The target is the bifunctional isochorismate lyase/aryl carrier protein, possibly just one domain of it.

Target sequence: MAIPKIKHYELPTDVALARTPLPWKVDANNAALLVHDMQNYFLKPYESTDFVNRIVMNIDVIRQACHRLEIPTFYTAQPGGQAAESRGLLLDFWGAGMPSEGEAQAIVRGLAPVEGKDQVLVKHRYSAFARSDLLDRLRKYQRTQLIICGVYAHIGCLVTATDAFMADIKPFFVSDALGDFSLNHHEMALRHVAHCSGRVLSSADVVFELTE

Starting binder sequence: ETEEEEERAIRAAKKALGWLRDDPDDPAGAALLRRALKKLAKFPGGFEEMIGRLSEEELEVLEEFLRRYR

The predicted pose of the binder on its target:
């Protein structure tokens, strides 16, 4: 089974979330950035290149601020050509996944990781924390906040936010720097995070707060 | 509280101008400056107060930014 074709929708930058925002602020001394699964394979289902380019631009704005402020930046990327044993239950839901060859595995060109600044983690399951050393790295850098961007908001990004919360890492879920299967899925993820696990904010507000 | 928010916006604008001085095409600098200016627009005289606190160099950077994008 393949990822569904994704129609254009308007990125939610201001969402009525039914809950008073947390008093948390993104802080350059405590934050790390996660660019989640921004690989060509996962972006190909989007029928609108302008939509993808908007997400990429919003992530890059945050990334450039993080680079200037020496904030640790992590990417996740799924490997191509995984054996059935390595994919586990993902095989049942999503099939074989991306091929081992070509540009499918590559991070989208607009967000190519910069050697010496960006660290790429192998993505094994929905959560960036699952079967990875992400938590160990956050602890080593003494980072207690995780800015979450990428795809897909209601699956890997949401579960990653939940895992961060469970580890006492404050998740900052960036509404217009996430992409999903539809506006409905996207907004469901934003509401879930805002209700019980983290803070939802725009990319512009992330950059503004990082420079306070 | 409102005065505090204006002050934060002015500081953000000044930081953005520094980033844009270093690289006029910096997307983070441009985004930060736009956000700061949008916040300042909510305060009577906020833009004028920011202008009065800019160095000559910062003002030149601001003028170039506004000319390129406005």

Every structure and binding outcome here is a computer prediction, not a measurement.

## Variant 1: positions 8 and 32

Swapping the binder's R to K at position 8 and L to R at position 32 is predicted to impair binding severely. R8 forms a salt bridge with target E212, and L32 rests against target V207, F208 and T211, but the variant has no reliable pose. Pushing a charge into that largely nonpolar patch is a plausible cause, though the swaps are not separated. The starting binder remains the working design.

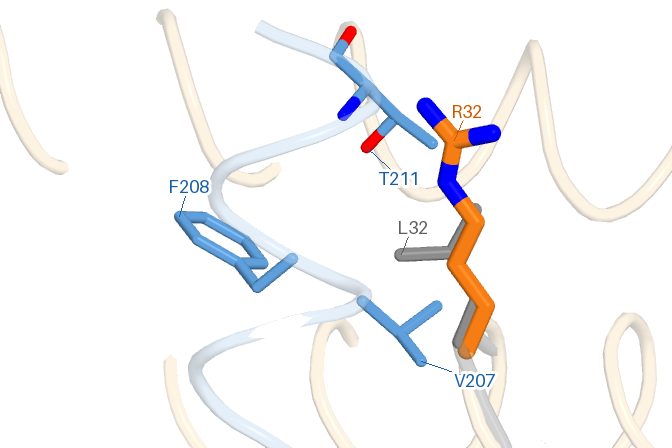
L to R at position 32, overlaid on the earlier pose, with the old side chain gray, the new one orange and target V207, F208 and T211 blue. The close-ups each come from a single predicted structure, whose polar contacts are dashed; some don't hold up in repeat predictions, and the text doesn't count them.

## Variant 2: positions 9, 12 and 35

With A to R at position 9, A to E at position 12 and R to Y at position 35, predicted affinity falls. Binder Y35 gives up arginine's salt bridge with target D205 and lies against target M57, V61 and A204. E12 hydrogen-bonds to the backbone of target F208, while R9 only grazes the target. The whole binder shifts, and its R8 trades target E212 for D205. New contacts evidently need not make a better interface, and none of these swaps is kept.

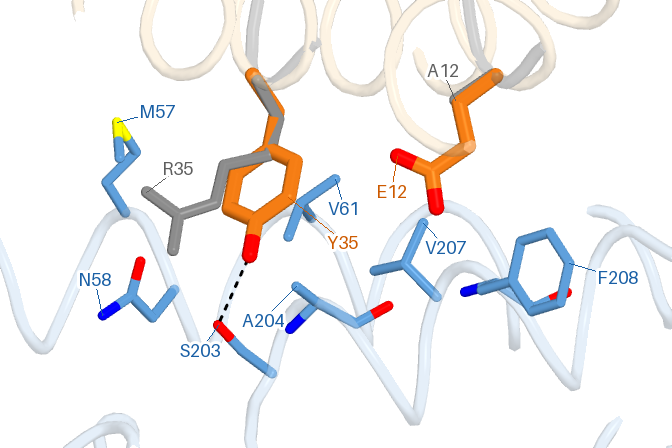
R to Y at position 35 and A to E at position 12, with the old binder overlaid on the new pose near target M57, V61, A204 and F208.

## Variant 3: positions 5 and 31

The pair E to D at position 5 and A to V at position 31 is computed to be favorable. In the binder's second helix, A31 touches only target V61, whereas the larger, branched valine also reaches target A204. Position 5 has no lasting target contact either way, so better nonpolar filling at 31 is the likelier explanation, though it is not tested alone. Both swaps enter the working design.

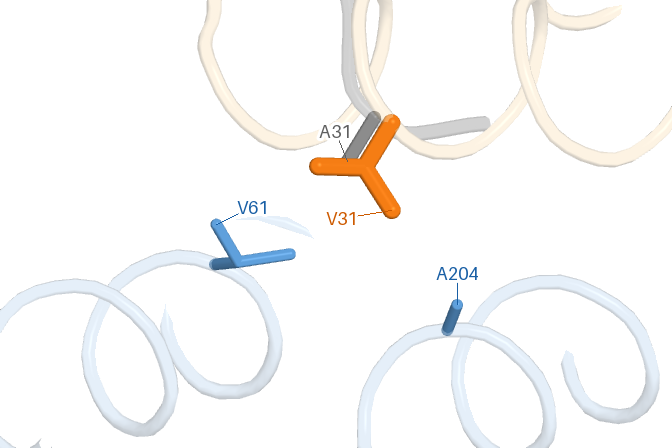
A to V at position 31, beside target V61 and A204.

## Variant 4: position 35

Predicted affinity falls sharply with R to W at position 35. Tryptophan still touches target F208, but the salt bridge with target D205 goes. Binder K39 also loses its contact with F208, while binder R8 gains one. The rigid, bulky ring may fit poorly here and disturb its neighbors. The working design keeps R35.

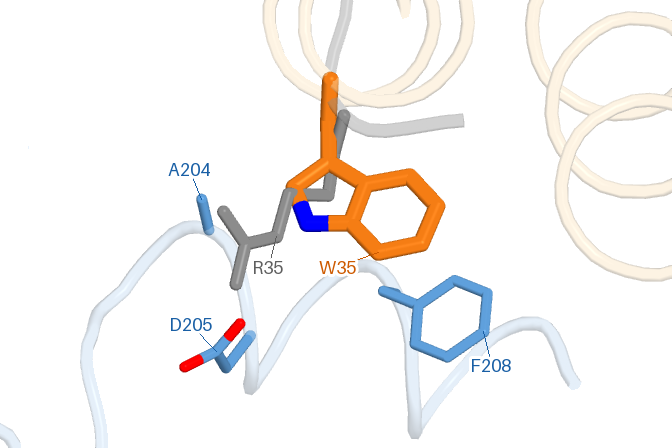
R to W at position 35, near target A204, D205 and F208.

## Variant 5: positions 9, 12 and 32

Together, A to Y at position 9, A to L at position 12 and L to S at position 32 are computed to be strongly unfavorable. All three original residues border target F208, and no dependable pose survives their replacement. Serine may leave too little nonpolar surface at 32, or the larger residues at 9 and 12 may crowd the target's ring. The set is discarded.

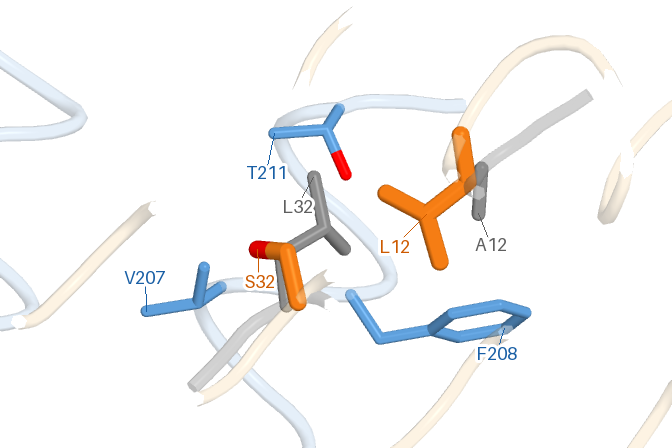
L to S at position 32 and A to L at position 12, with target V207, F208 and T211.

## Variant 6: position 15

A single swap, K to I at position 15, is predicted to improve binding. Both residues sit against target T211 from the binder's first helix, so the partner is unchanged. Isoleucine probably offers threonine's methyl group a firmer nonpolar surface than flexible, charged lysine does. I15 joins the working design.

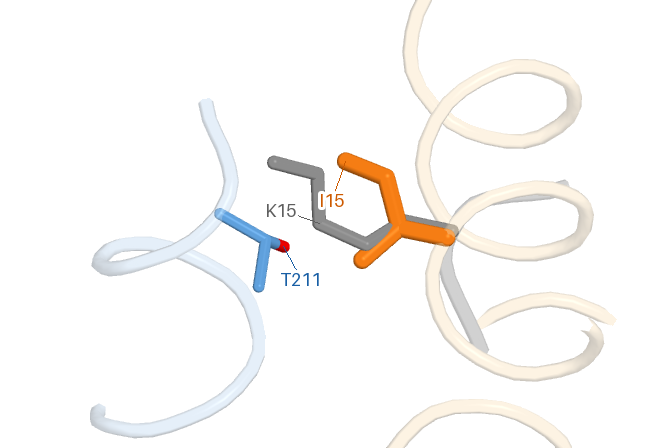
K to I at position 15, next to target T211.

## Variant 7: position 6

Changing E to L at position 6 leaves predicted affinity about level. Neither side chain makes a sustained target contact, so the added hydrophobic surface presumably has nothing to meet. The working design retains E6.

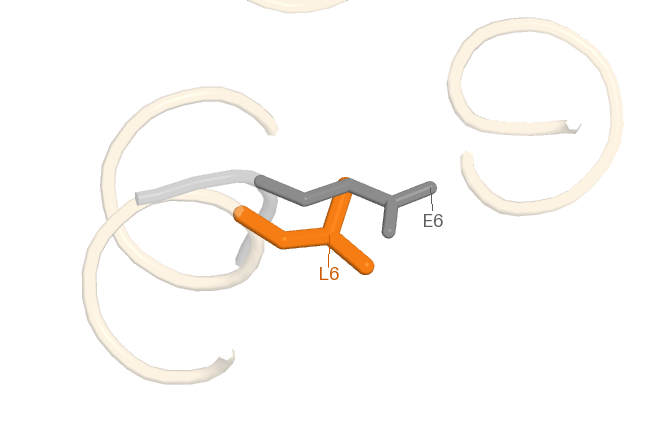
E to L at position 6, with no target residue near enough to draw.

## Variant 8: positions 26, 27 and 36

D to A at position 26, P to S at position 27 and A to T at position 36 are together predicted to impair binding greatly. The binder's loop loses the salt bridge from D26 to target R68, and binder A28 slips from target A65 to V61. S27 hydrogen-bonds to target Q64 and T36 leans on target F208, apparently without compensating. The lost charge pair may matter, as may removing a rigid proline from the start of the second helix. All three are dropped.

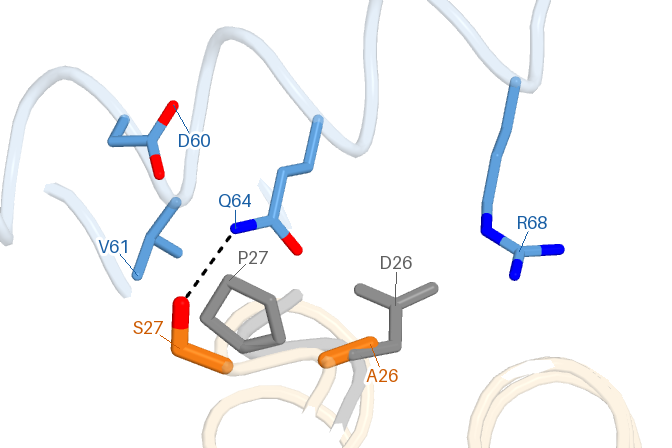
P to S at position 27 and D to A at position 26, near target V61, Q64 and R68.

## Variant 9: position 8

R to N at position 8 is computed to be roughly neutral. Asparagine still touches target E212 but loses arginine's salt bridge to it, along with the packing and backbone hydrogen bond at target F208. Binder W19 also loses touch with target T211. That so much can go suggests the arginine's contacts contribute little. R8 stays in the working design.

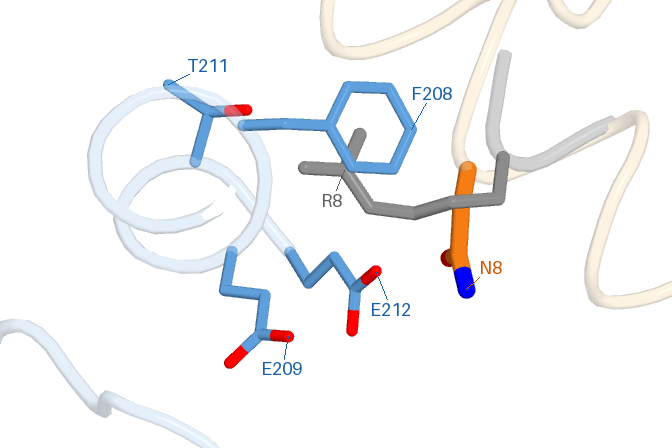
R to N at position 8, beside target F208 and E212.

## Variant 10: positions 9, 26 and 35

Predicted affinity falls with A to V at position 9, D to E at position 26 and R to E at position 35. Binder V9 merely brushes target F208, as alanine does, and E26 preserves the salt bridge with target R68. The clearest difference is E35, which puts a negative charge beside target D205. Repulsion is the likely cost, although it is not isolated. The working design is unchanged.

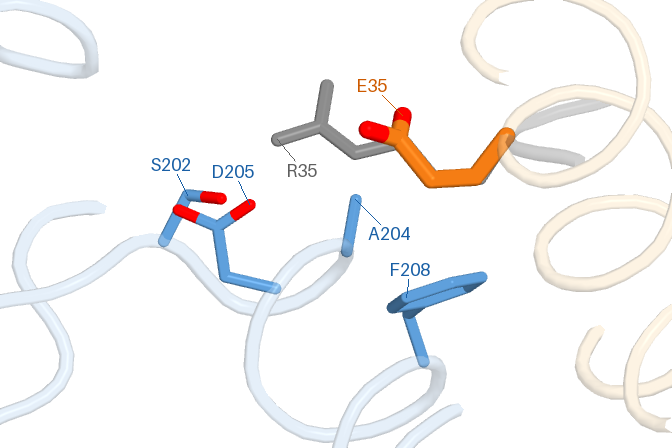
R to E at position 35, near target D205 and F208.

## Variant 11: position 35

Swapping R to N at position 35 makes no appreciable difference to predicted binding. Asparagine gives up the salt bridge with target D205 and the contact with F208, and instead hydrogen-bonds to the backbone of target A204. A positive charge thus seems dispensable here, which points to bulk as tryptophan's problem in variant 4. The swap is not carried forward.

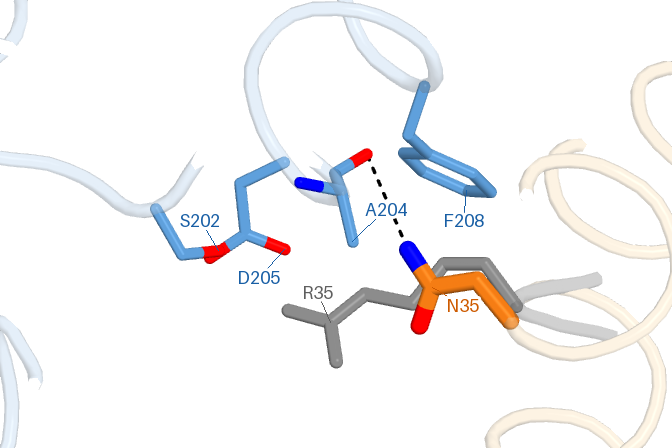
R to N at position 35, with target A204, D205 and F208.

## Variant 12: positions 26 and 27

The combination of D to N at position 26 and P to I at position 27 is computed to be highly unfavorable. The model finds no convincing pose once the acid facing target R68 and the proline against target Q64 are gone. As in variant 8, the two change together, so lost charge and altered loop shape cannot be told apart. Both original residues stay.

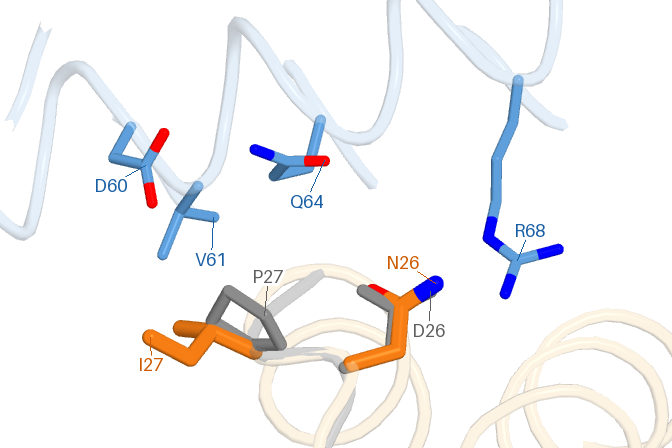
P to I at position 27 and D to N at position 26, overlaid on the earlier pose near target Q64 and R68.

## Variant 13: positions 8 and 19

With R to S at position 8 and W to I at position 19, predicted affinity falls steeply. Binder W19 spans target A65, R68, L69 and T211 and makes a hydrogen bond to R68 involving backbone, whereas the variant cannot be placed with confidence. Since position 8 tolerates asparagine, losing the broad tryptophan ring is the stronger suspect. Neither swap is adopted.

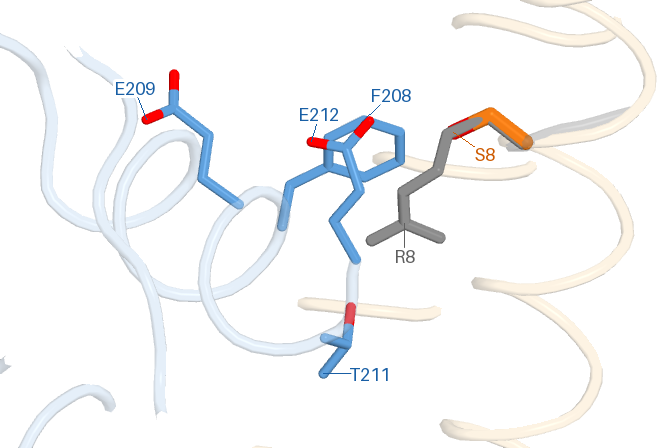
R to S at position 8, overlaid on the earlier pose beside target F208 and E212.

## Variant 14: positions 19 and 39

W to Y at position 19 with K to F at position 39 is predicted to impair binding heavily. No trustworthy pose emerges. Tyrosine is aromatic, but its single ring may not cover tryptophan's site. Phenylalanine could also fit badly where binder K39 meets target F208. The working design keeps W19 and K39.

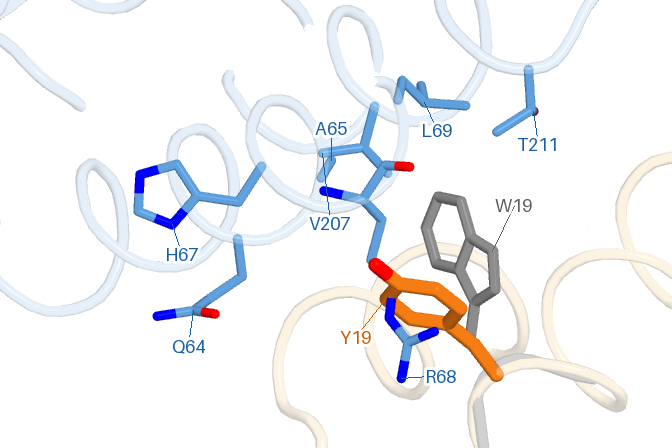
W to Y at position 19, overlaid on the earlier pose among target A65, R68, L69 and T211.

## Variant 15: positions 35, 53 and 60

Predicted affinity rises with R to Q at position 35, R to Q at position 53 and E to A at position 60. Binder Q35 replaces the salt bridge to target D205 with a hydrogen bond and nestles against target A204 as well as F208. One carbon longer than asparagine, it may have the reach to do both jobs. Binder positions 53 and 60, in the third and fourth helices, have no regular target contact, but an indirect contribution cannot be excluded. All three pass into the working design.

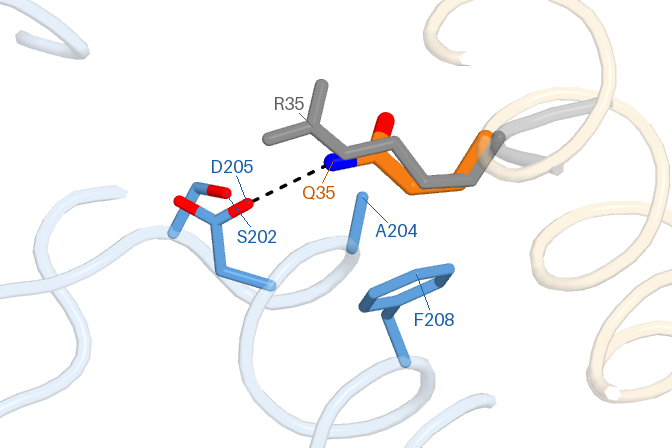
R to Q at position 35, beside target A204, D205 and F208.

## Variant 16: position 19

On its own, W to M at position 19 is computed to be very unfavorable. Without the tryptophan against target A65, R68, L69 and T211, the binder has no well-defined pose. Methionine is hydrophobic too, so the site appears to need the ring's size and flat shape, consistent with variants 13 and 14. W19 is retained.

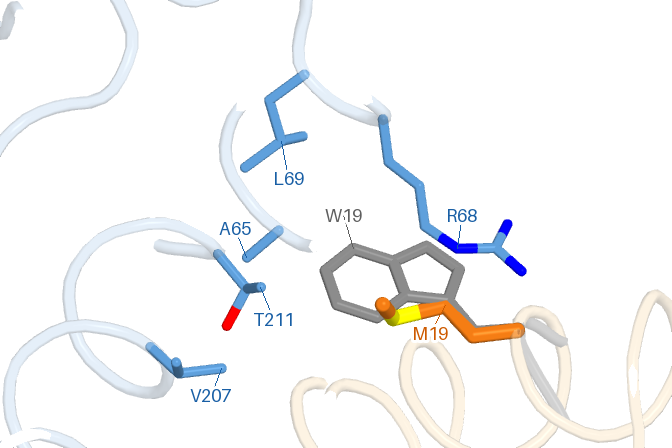
W to M at position 19, overlaid on the earlier pose near target A65, R68, L69 and T211.

## Variant 17: positions 5, 31 and 35

Combining D to E at position 5, V to A at position 31 and Q to W at position 35 is predicted to impair binding markedly. The binder shifts, with W35 lying on target M57, V61 and A204 and hydrogen-bonding to target N58, while A31 moves to target Q64. Binder I15 loses target T211, R8 loses target E212, and E1 and E5 approach the like-charged target D14. The ring may displace the binder by occupying the surface V31 covered, though undoing variant 3 could also contribute. The working design stands.

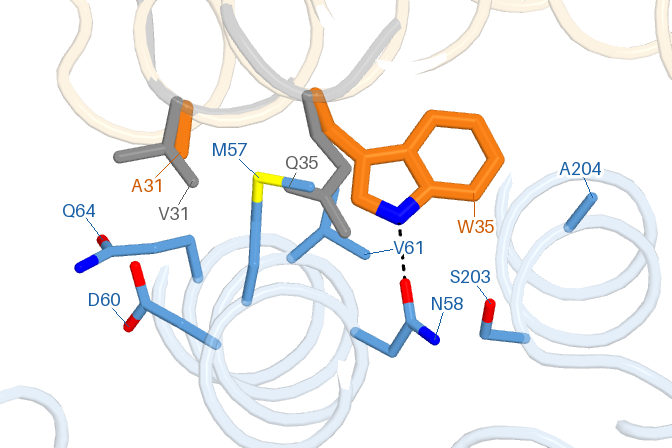
Q to W at position 35 and V to A at position 31, with the old binder overlaid on the new pose near target M57, N58, V61, Q64 and A204.

## The final design

The best design is variant 15, which also carries the swaps from variants 3 and 6. Its predicted binding is far better than the starting binder's, and its interface is modelled with confidence.

Final binder sequence: ETEEDEERAIRAAKIALGWLRDDPDDPAGAVLLRQALKKLAKFPGGFEEMIGQLSEEELAVLEEFLRRYR

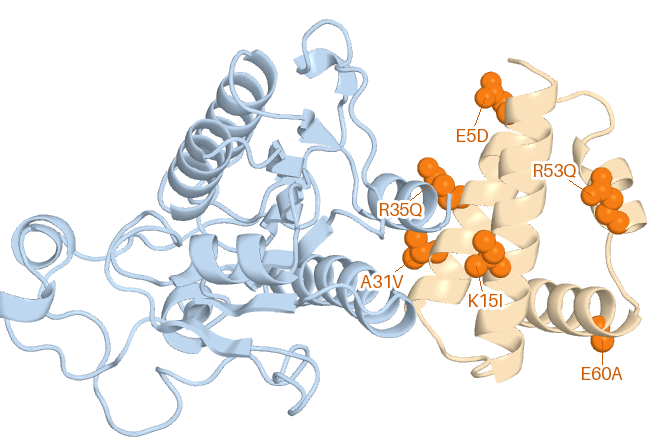
The final complex, with the target pale blue, the binder pale orange and side chains that differ from the start as orange spheres.

## What the target wants

The predictions favor a binder whose first two helices cover two helical stretches of the target, V61 to L69 and A204 to T211. The clearest requirement is tryptophan at binder position 19, against target A65, R68, L69 and T211. Nonpolar residues complete the core: I15 on target T211 and, with support only from combined swaps, L32 on target V207, F208 and T211, V31 on target V61 and A204, and a small A12 against target F208.

Around that core, the predictions favor acids at binder positions 22 and 26 facing target R68, with proline kept at 27, although 22 is never varied and 26 and 27 never change alone. Position 35 suits a slender polar side chain, with glutamine in the best design. Position 8 can do without its salt bridge, and position 6 appears to matter little.

The swaps to avoid, by these predictions, are any that shrink W19, put a bulky aromatic at 35, or set an acid beside target D205. Charged or small polar residues at 32, and replacing D26 and P27 together, also look risky.